Q: How does a small protein grip a surface of strands where greasy leucines and isoleucines lie among threonines and charged side chains? It has to cover the nonpolar groups without stranding charges away from water. That is the problem posed by this target, a bacterial ATP synthase F1 complex delta/epsilon subunit N-terminal domain-containing protein.

The target sequence is: MAVTFHLEILTPNGSELDEQVVSIVAPGELGYLGVLANHAPLITTLSIGDLKVTFEGNREKHYRITGGILKVARNEAVLLTESIEESGE

The starting minibinder, of 71 residues, is: DREDDREIWRLIYNKKDGVLYAFFRDIDDDDDDGDEDESYVKLSLKAFSDKLIRFILSVFSELGVEVEIID

Structure prediction before any mutation:
């Protein structure tokens, strides 16, 4: 059974994603960073790049983001970016 | 659980250098350390638009984080 955490992606226009997820791989300044359920508290900047979100059942979605901030705490992750679009696989 | 223990409690954004300082507090222990020993991270927001920066600060303020802007 996969352990999940709550991911919310916000832009100035509102909530773009609000889901329970298994993992994310985000474009950090020094390379990609991965977040799983129950990750320790973290705040970091993200670069422009690809965000991979893995849902239950090993389903993956890929997004393109324009940089921003990722904050992780209490089995929740909040990703703040100026824009986001799904990029296919 | 009701216990908060490794949370960001304060943000200081320095407009002159574009750096956001995010401070962590050890809520469960006595704080005998001096101010120089506070845990924090530095985040460069130089690549971000003013719109995104204001949005970021507003979101954290809504979450109860103390936010200060200095120049």
């Amino acid at each position: 059974m996969a352990v999940t955490f709550h991911l919310e992606i916000l832009t100035p226009n509102g909530s773009e994603l609000d889901e329970q997820v298994v993992s994310i791989v985000a474009p950090g300044e020094l390379g990609y960073l991965g977040v799983l359920a129950n990750h320790a508290p973290l705040i970091t900047t993200l670069s422009i790049g690809d965000l991979k979100v893995t849902f239950e059942g090993n389903r993956e979605k890929h997004y393109r983001i324009t940089g921003g901030i990722l904050k992780v705490a209490r089995n929740e992750a909040v990703l703040l970016t100026e824009s986001i679009e799904e990029s296919g696989e | 659980d009701r216990e908060d223990d490794r949370e960001i409690w304060r943000l200081i954004y320095n407009k002159k250098d574009g750096v956001l300082y995010a401070f962590f507090r050890d809520i469960d222990d006595d704080d005998d350390d001096g101010d120089e020993d506070e845990s924090y991270v530095k985040l460069s927001l130089k690549a971000f638009s003013d719109k995104l920066i204001r949005f970021i600060l507003s979101v954290f303020s809504e979450l109860g984080v103390e936010v200060e802007i200095i120049d």

A: The binder meets that surface with three strands, a helix and nearby loops. All structures and binding effects here are computed rather than measured, and may be mistaken. Each variant is compared with the reference, the best design so far.

Q: The binder's helix residue V59 rests against target L80. Does the V59T variant represent an improvement in binding?

A: No, a predicted regression. T59 still meets target L80, but binder E7 loses its salt bridge to target R74. A hydroxyl beside leucine may be unfavorable in this design, though the lost charge pair could also matter. The start remains the reference.

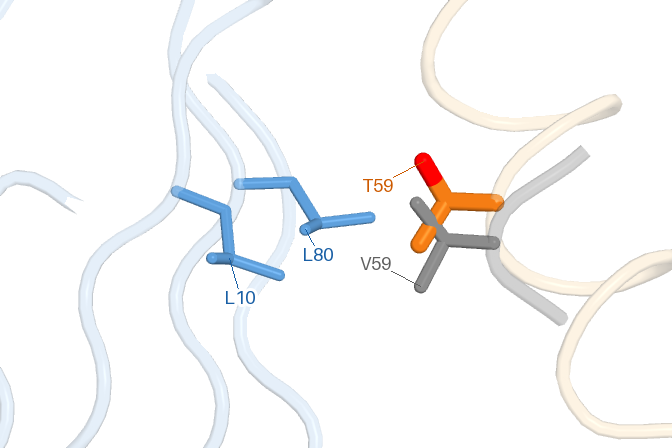
V59T beside target L10 and L80, with the old side chain gray, the new one orange and target residues blue. Here and below, any dashes link polar atoms that lie close in one sampled model; the description keeps to bonds found in a majority of the models.

Q: Binder K51, also in the helix, touches target P12. Is binding diminished in the K51F variant?

A: No, it is predicted to be undiminished. The ring contacts target P12 and E82, and binder F60 gains target L80. These additions bring no clear benefit, so the swap is not kept.

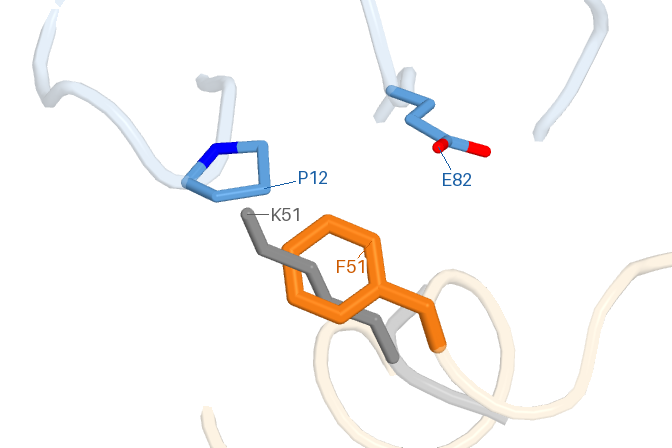
K51F with target P12 and E82.

Q: Binder helix residue L63 has no consistent contact with the target. Tell me if L63K compromises binding.

A: It doesn't; it strengthens predicted binding, and this variant becomes the reference. K63 has no regular partner in this model either, so contacts don't explain the gain. Lysine may simply suit a water-facing position better than leucine.

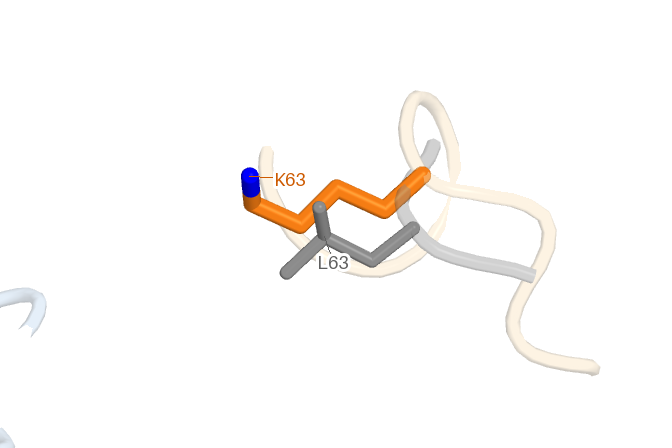
L63K, with no target residue near enough to draw.

Q: In the binder, loop residue L45 grazes target T45 and I69, loop residue S49 hydrogen-bonds to target E82, and helix residue F55 covers target L10, T11, P12 and L80. How would L45V+S49N+F55Y change engagement?

A: It is expected to weaken engagement, and is dropped. V45 grazes only target T45, while N49 keeps the hydrogen bond. Y55 gains a hydrogen bond to the backbone of target T11 but leaves target L80, and binder I8 loses target I43. Lost nonpolar contact may outweigh the new bond, but no single swap can be blamed.

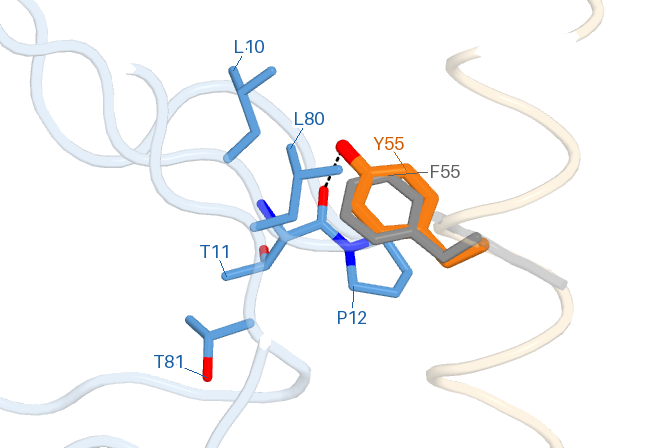
F55Y among target L10, T11, P12, L80 and T81.

Q: Back at binder V59, against target L80, what does V59M do to the strength of the complex?

A: It weakens it greatly in the prediction, so valine stays. No reliable bound arrangement emerges, leaving no new contacts to read. Perhaps the longer methionine cannot fit between the helix and the target.

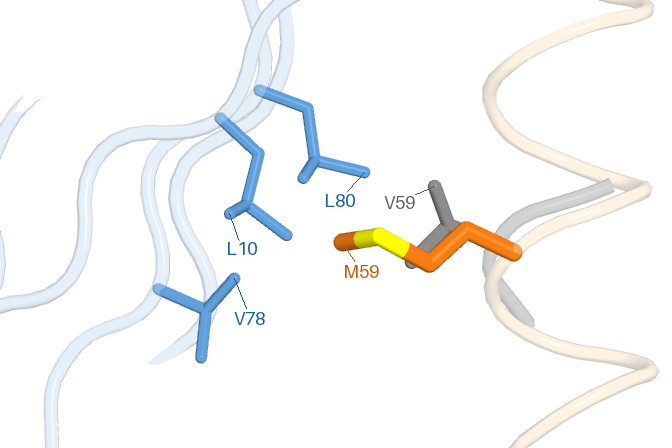
V59M laid onto the earlier design's pose, near target L10, V78 and L80.

Q: Binder V41, on the third strand, brushes target I43; binder L45 grazes target T45 and I69; and binder K51 touches target P12. Does V41I+L45I+K51R improve binding?

A: No; predicted binding is neither better nor worse, and the reference stands. I41 sits more fully against target I43, I45 keeps the same light contacts, and R51 retains target P12 while adding a salt bridge to target E82. Binder I8 loses target I43, however, so gains and losses may cancel.

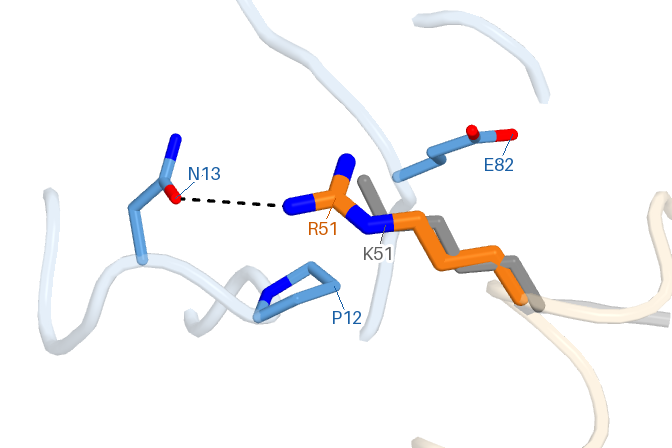
K51R with target P12, N13 and E82.

Q: The binder's helix residue L52 lies against target T81 and E82. Is binding diminished in the L52G variant?

A: Yes, diminished in the model, so leucine stays. G52 makes a backbone hydrogen bond to target E82. Binder F60 and K63 reach target I69 and V78 respectively, while binder K51 loses target P12. Removing the side chain probably leaves surface uncovered, and glycine may also loosen the helix.

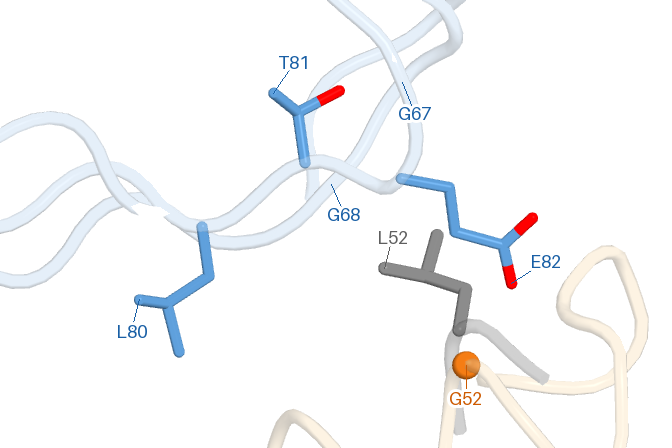
L52G near target G68, L80, T81 and E82.

Q: Binder D4, in a loop, lies against target R74. Tell me if D4K compromises binding.

A: No, predicted binding is intact. K4 only skims target P41, while binder I27 picks up target R74. The negative charge seems dispensable here, but reversing it offers no advantage, and the reference is unchanged.

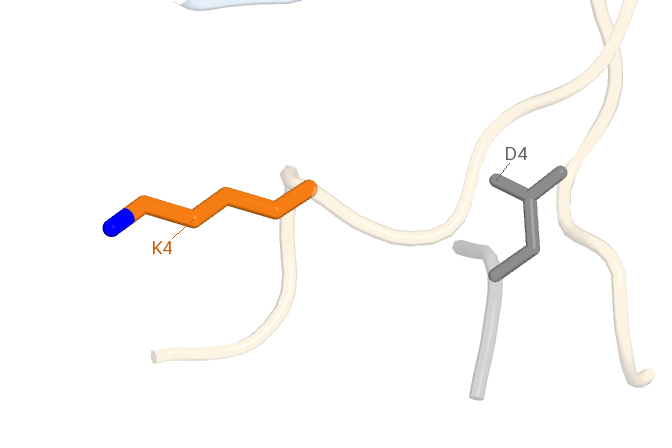
D4K with the old binder laid onto the new pose and no target residue close enough to draw.

Q: Binder L45 makes only glancing contact with target T45 and I69. How would L45Y change engagement?

A: It sharply weakens modelled engagement and is discarded. Yet Y45 contacts target T45 and S47 and hydrogen-bonds to the backbone of target I48. Binder V59 gains target L10 and binder F60 gains target I69, while binder F48 loses target G68. The contacts don't explain so large a drop, though the bulky ring may strain the loop.

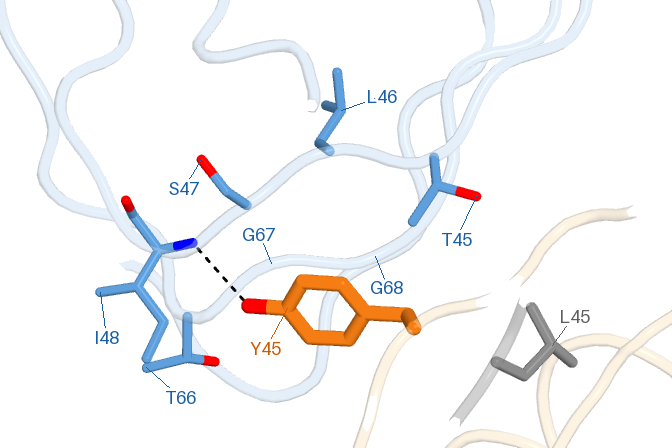
L45Y beside target T45, S47, I48 and G68.

Q: Returning to binder L52, against target T81 and E82, what does L52F do to the strength of the complex?

A: It is predicted to strengthen it, and joins L63K in the reference. F52 keeps both contacts and extends to target G68 and L80. Binder F24, I27 and V59 gain target P41, R74 and L10 respectively, though binder F48 loses target I69 and binder K51 loses target P12. A broad ring probably fills the space over the target's glycine, which fits the poorer result with no side chain here.

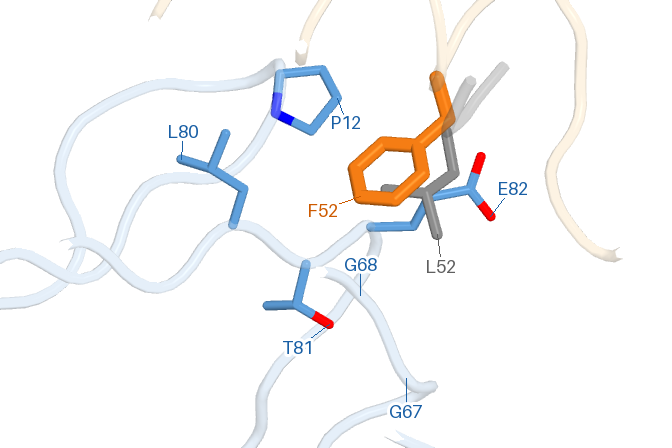
L52F among target P12, G68, L80, T81 and E82.

Q: Binder R6, on the first strand, just reaches target P41. Does the R6M variant represent an improvement?

A: No; computed binding is about the same, and the swap is left out. M6 has the same faint contact, and binder I27 loses target R74. This position seems too peripheral for its charge to matter much.

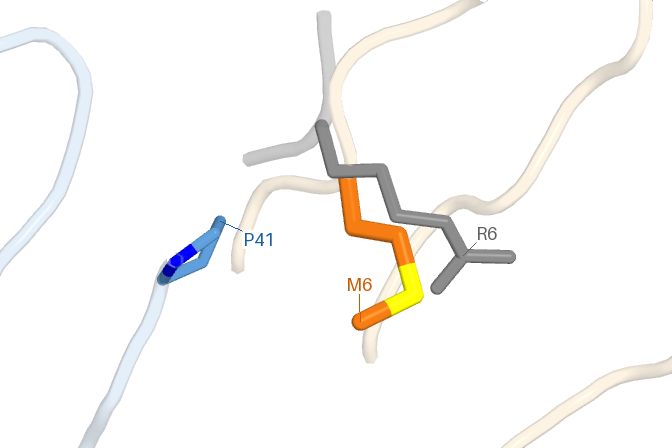
R6M beside target P41.

Q: Binder loop residue E3 has no regular partner, binder I8 on the first strand touches target I43 and K71, and binder V59 now meets target L10 and L80. Is binding diminished in E3N+I8L+V59T?

A: No; it is predicted to be enhanced, and all three swaps enter the reference. N3 skims target P41, L8 keeps only target K71, and T59 keeps only target L80. Binder E7 gains a salt bridge to target K71, and binder F24 and V41 settle onto target I43, while binder F60 loses target I69. The strands may seat better, but no one swap earns the credit. V59T alone is unfavorable in the starting design, so either its cost is offset or it depends on its surroundings.

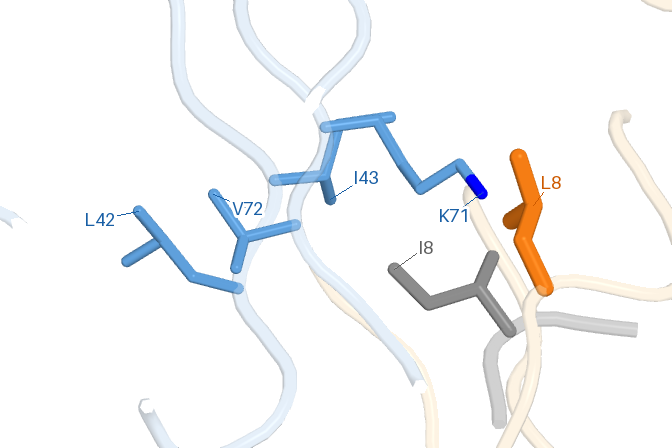
I8L with target L42, I43, K71 and V72.

Q: Binder D33 sits in a loop without lasting target contact. Tell me if D33S compromises binding.

A: No, binding is expected to stay intact. S33 finds no partner either, which probably explains the indifference. The reference keeps aspartate.

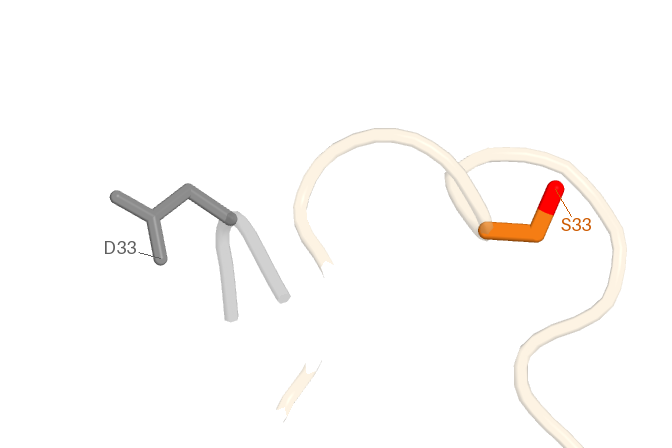
D33S with the old binder laid onto the new pose and no target residue within drawing range.

Q: Binder K63 now forms a salt bridge with target E8 and leans on target V78. How would K63R change engagement?

A: It leaves predicted engagement unchanged, so lysine stays. R63 keeps the salt bridge but loses target V78, suggesting that either positive side chain can serve.

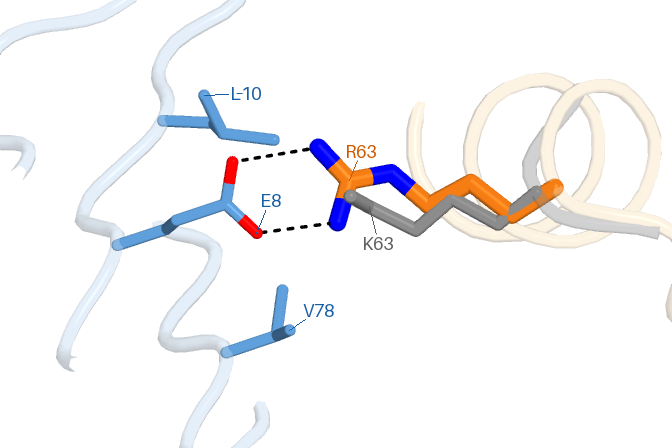
K63R near target E8, L10 and V78.

Q: Binder N3 skims target P41. What does N3I do to the strength of the complex?

A: Nothing notable in the prediction, and it is not adopted. I3 has no persistent contact, while binder D4 comes against target P41. The added hydrophobic group apparently finds nothing to cover.

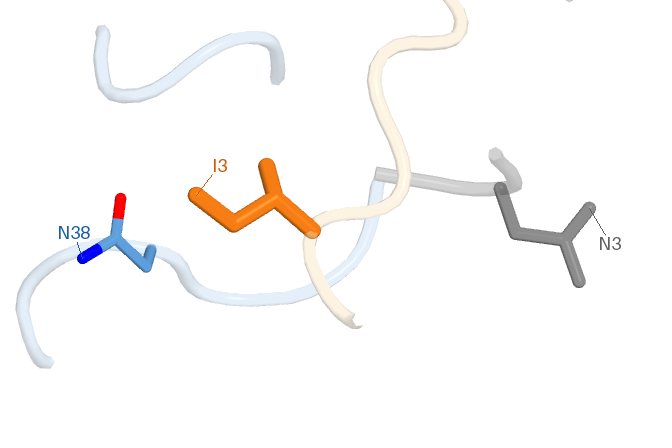
N3I near target N38, with the old binder laid onto the new pose.

Q: Binder loop residue I27 rests on target R74. Does the I27F variant improve binding?

A: No; modelled binding is neither better nor worse, and isoleucine stays. F27 makes no stable target contact, so that interaction probably contributes little.

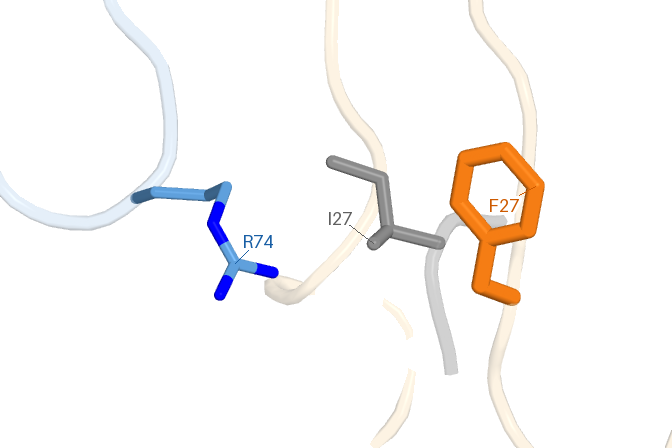
I27F beside target R74.

Q: Binder D4 brushes target P41 and R74. On the first strand, binder E7 pairs with target K71 and touches target R74, and binder L8 lies along target K71. Is binding diminished in D4I+E7D+L8E?

A: Yes, it is predicted to be diminished, and the reference holds. I4 and D7 have no regular partners, while E8 contacts target R74 and forms a salt bridge with it. Binder F60 gains target I69, but binder F24, I27 and L43 lose target I43, R74 and I69 respectively. The new charge pair may not repay leaving target K71 and loosening the nonpolar contacts, although the swaps' effects cannot be separated.

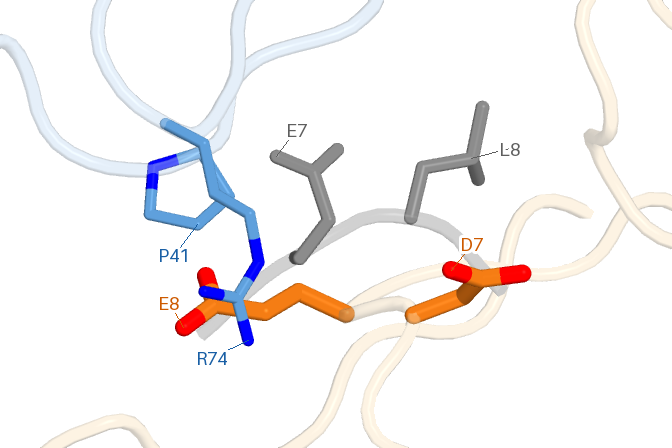
L8E and E7D near target P41 and R74, with the old binder laid onto the new pose.

Q: The binder's helix residue F60 sits against target K71 and L80. Tell me if F60D compromises binding.

A: Yes, predicted binding is severely compromised, and the swap is rejected. D60 holds no consistent contact, and the binder takes a different pose. Even with a lysine nearby, this spot seems to need a ring against hydrocarbon, not a short carboxylate that is costly to take out of water.

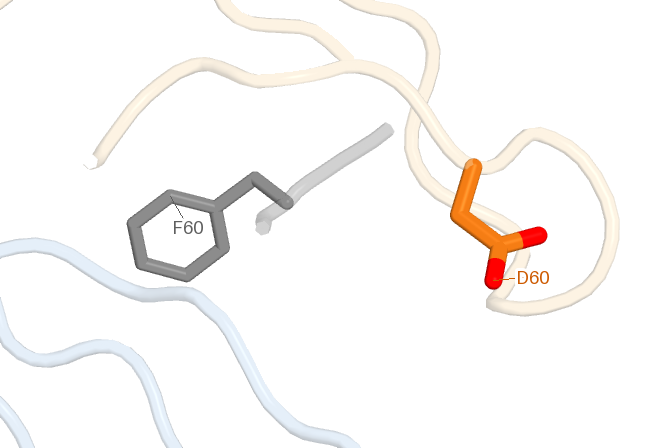
F60D with the old binder laid onto the new pose and no target residue near enough to show.

Q: Binder A22, on the second strand, touches target I43. Binder L43, on the third, spans target I43, T44, T45 and I69, and binder I56, in the helix, meets target I69 and L80. How would A22V+L43F+I56K change engagement?

A: It greatly weakens predicted engagement and is not kept. No dependable bound structure results. The larger strand residues may crowd the interface, and the lysine may bury a charge, but their shares are unknown.

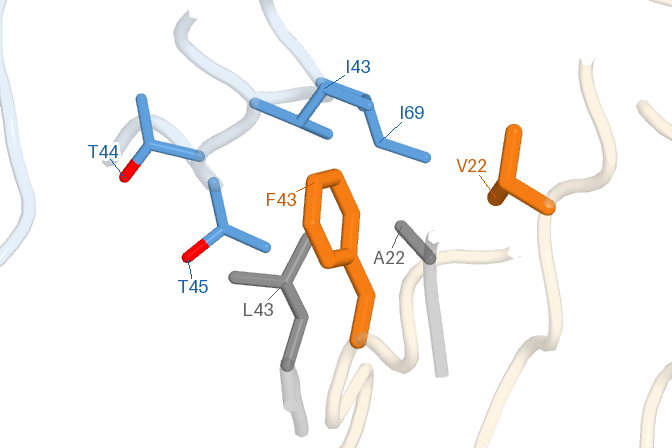
L43F and A22V with target I43, T44, T45 and I69.

Q: Which design comes out best overall?

A: The one carrying E3N+I8L+L52F+V59T+L63K. Its predicted binding is far better than the start's, and its interface is modelled with confidence.

Its sequence is: DRNDDRELWRLIYNKKDGVLYAFFRDIDDDDDDGDEDESYVKLSLKAFSDKFIRFILSTFSEKGVEVEIID

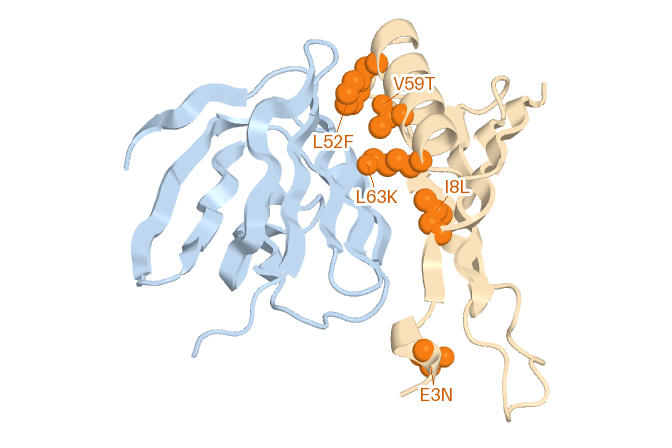
The final complex, with the target pale blue, the binder pale orange and side chains that differ from the start as orange spheres.

Q: What does this target want from a binder?

A: The predictions favor a closely fitted nonpolar center. On the binder's helix, aromatic F52, F55 and F60, aliphatic I56 and a small residue at 59 surround target L80. On its strands, A22, F24, V41 and L43 cover target I43, while binder F48 lies over target T45 and G68. Around that center they favor matching polar groups: binder E7 with target K71, a hydrogen-bonding residue at binder 49 with target E82, and a positive one at binder 63 with target E8.

They disfavor glycine at binder 52, tyrosine at 45, methionine at 59 and aspartate at 60, as well as extra bulk at 22 and 43 combined with a charge at 56. The single swaps at binder 3, 4, 6, 27, 33 and 51 make little difference. An added hydrogen bond or salt bridge does not ensure better predicted binding, especially when nonpolar contact is lost along the way.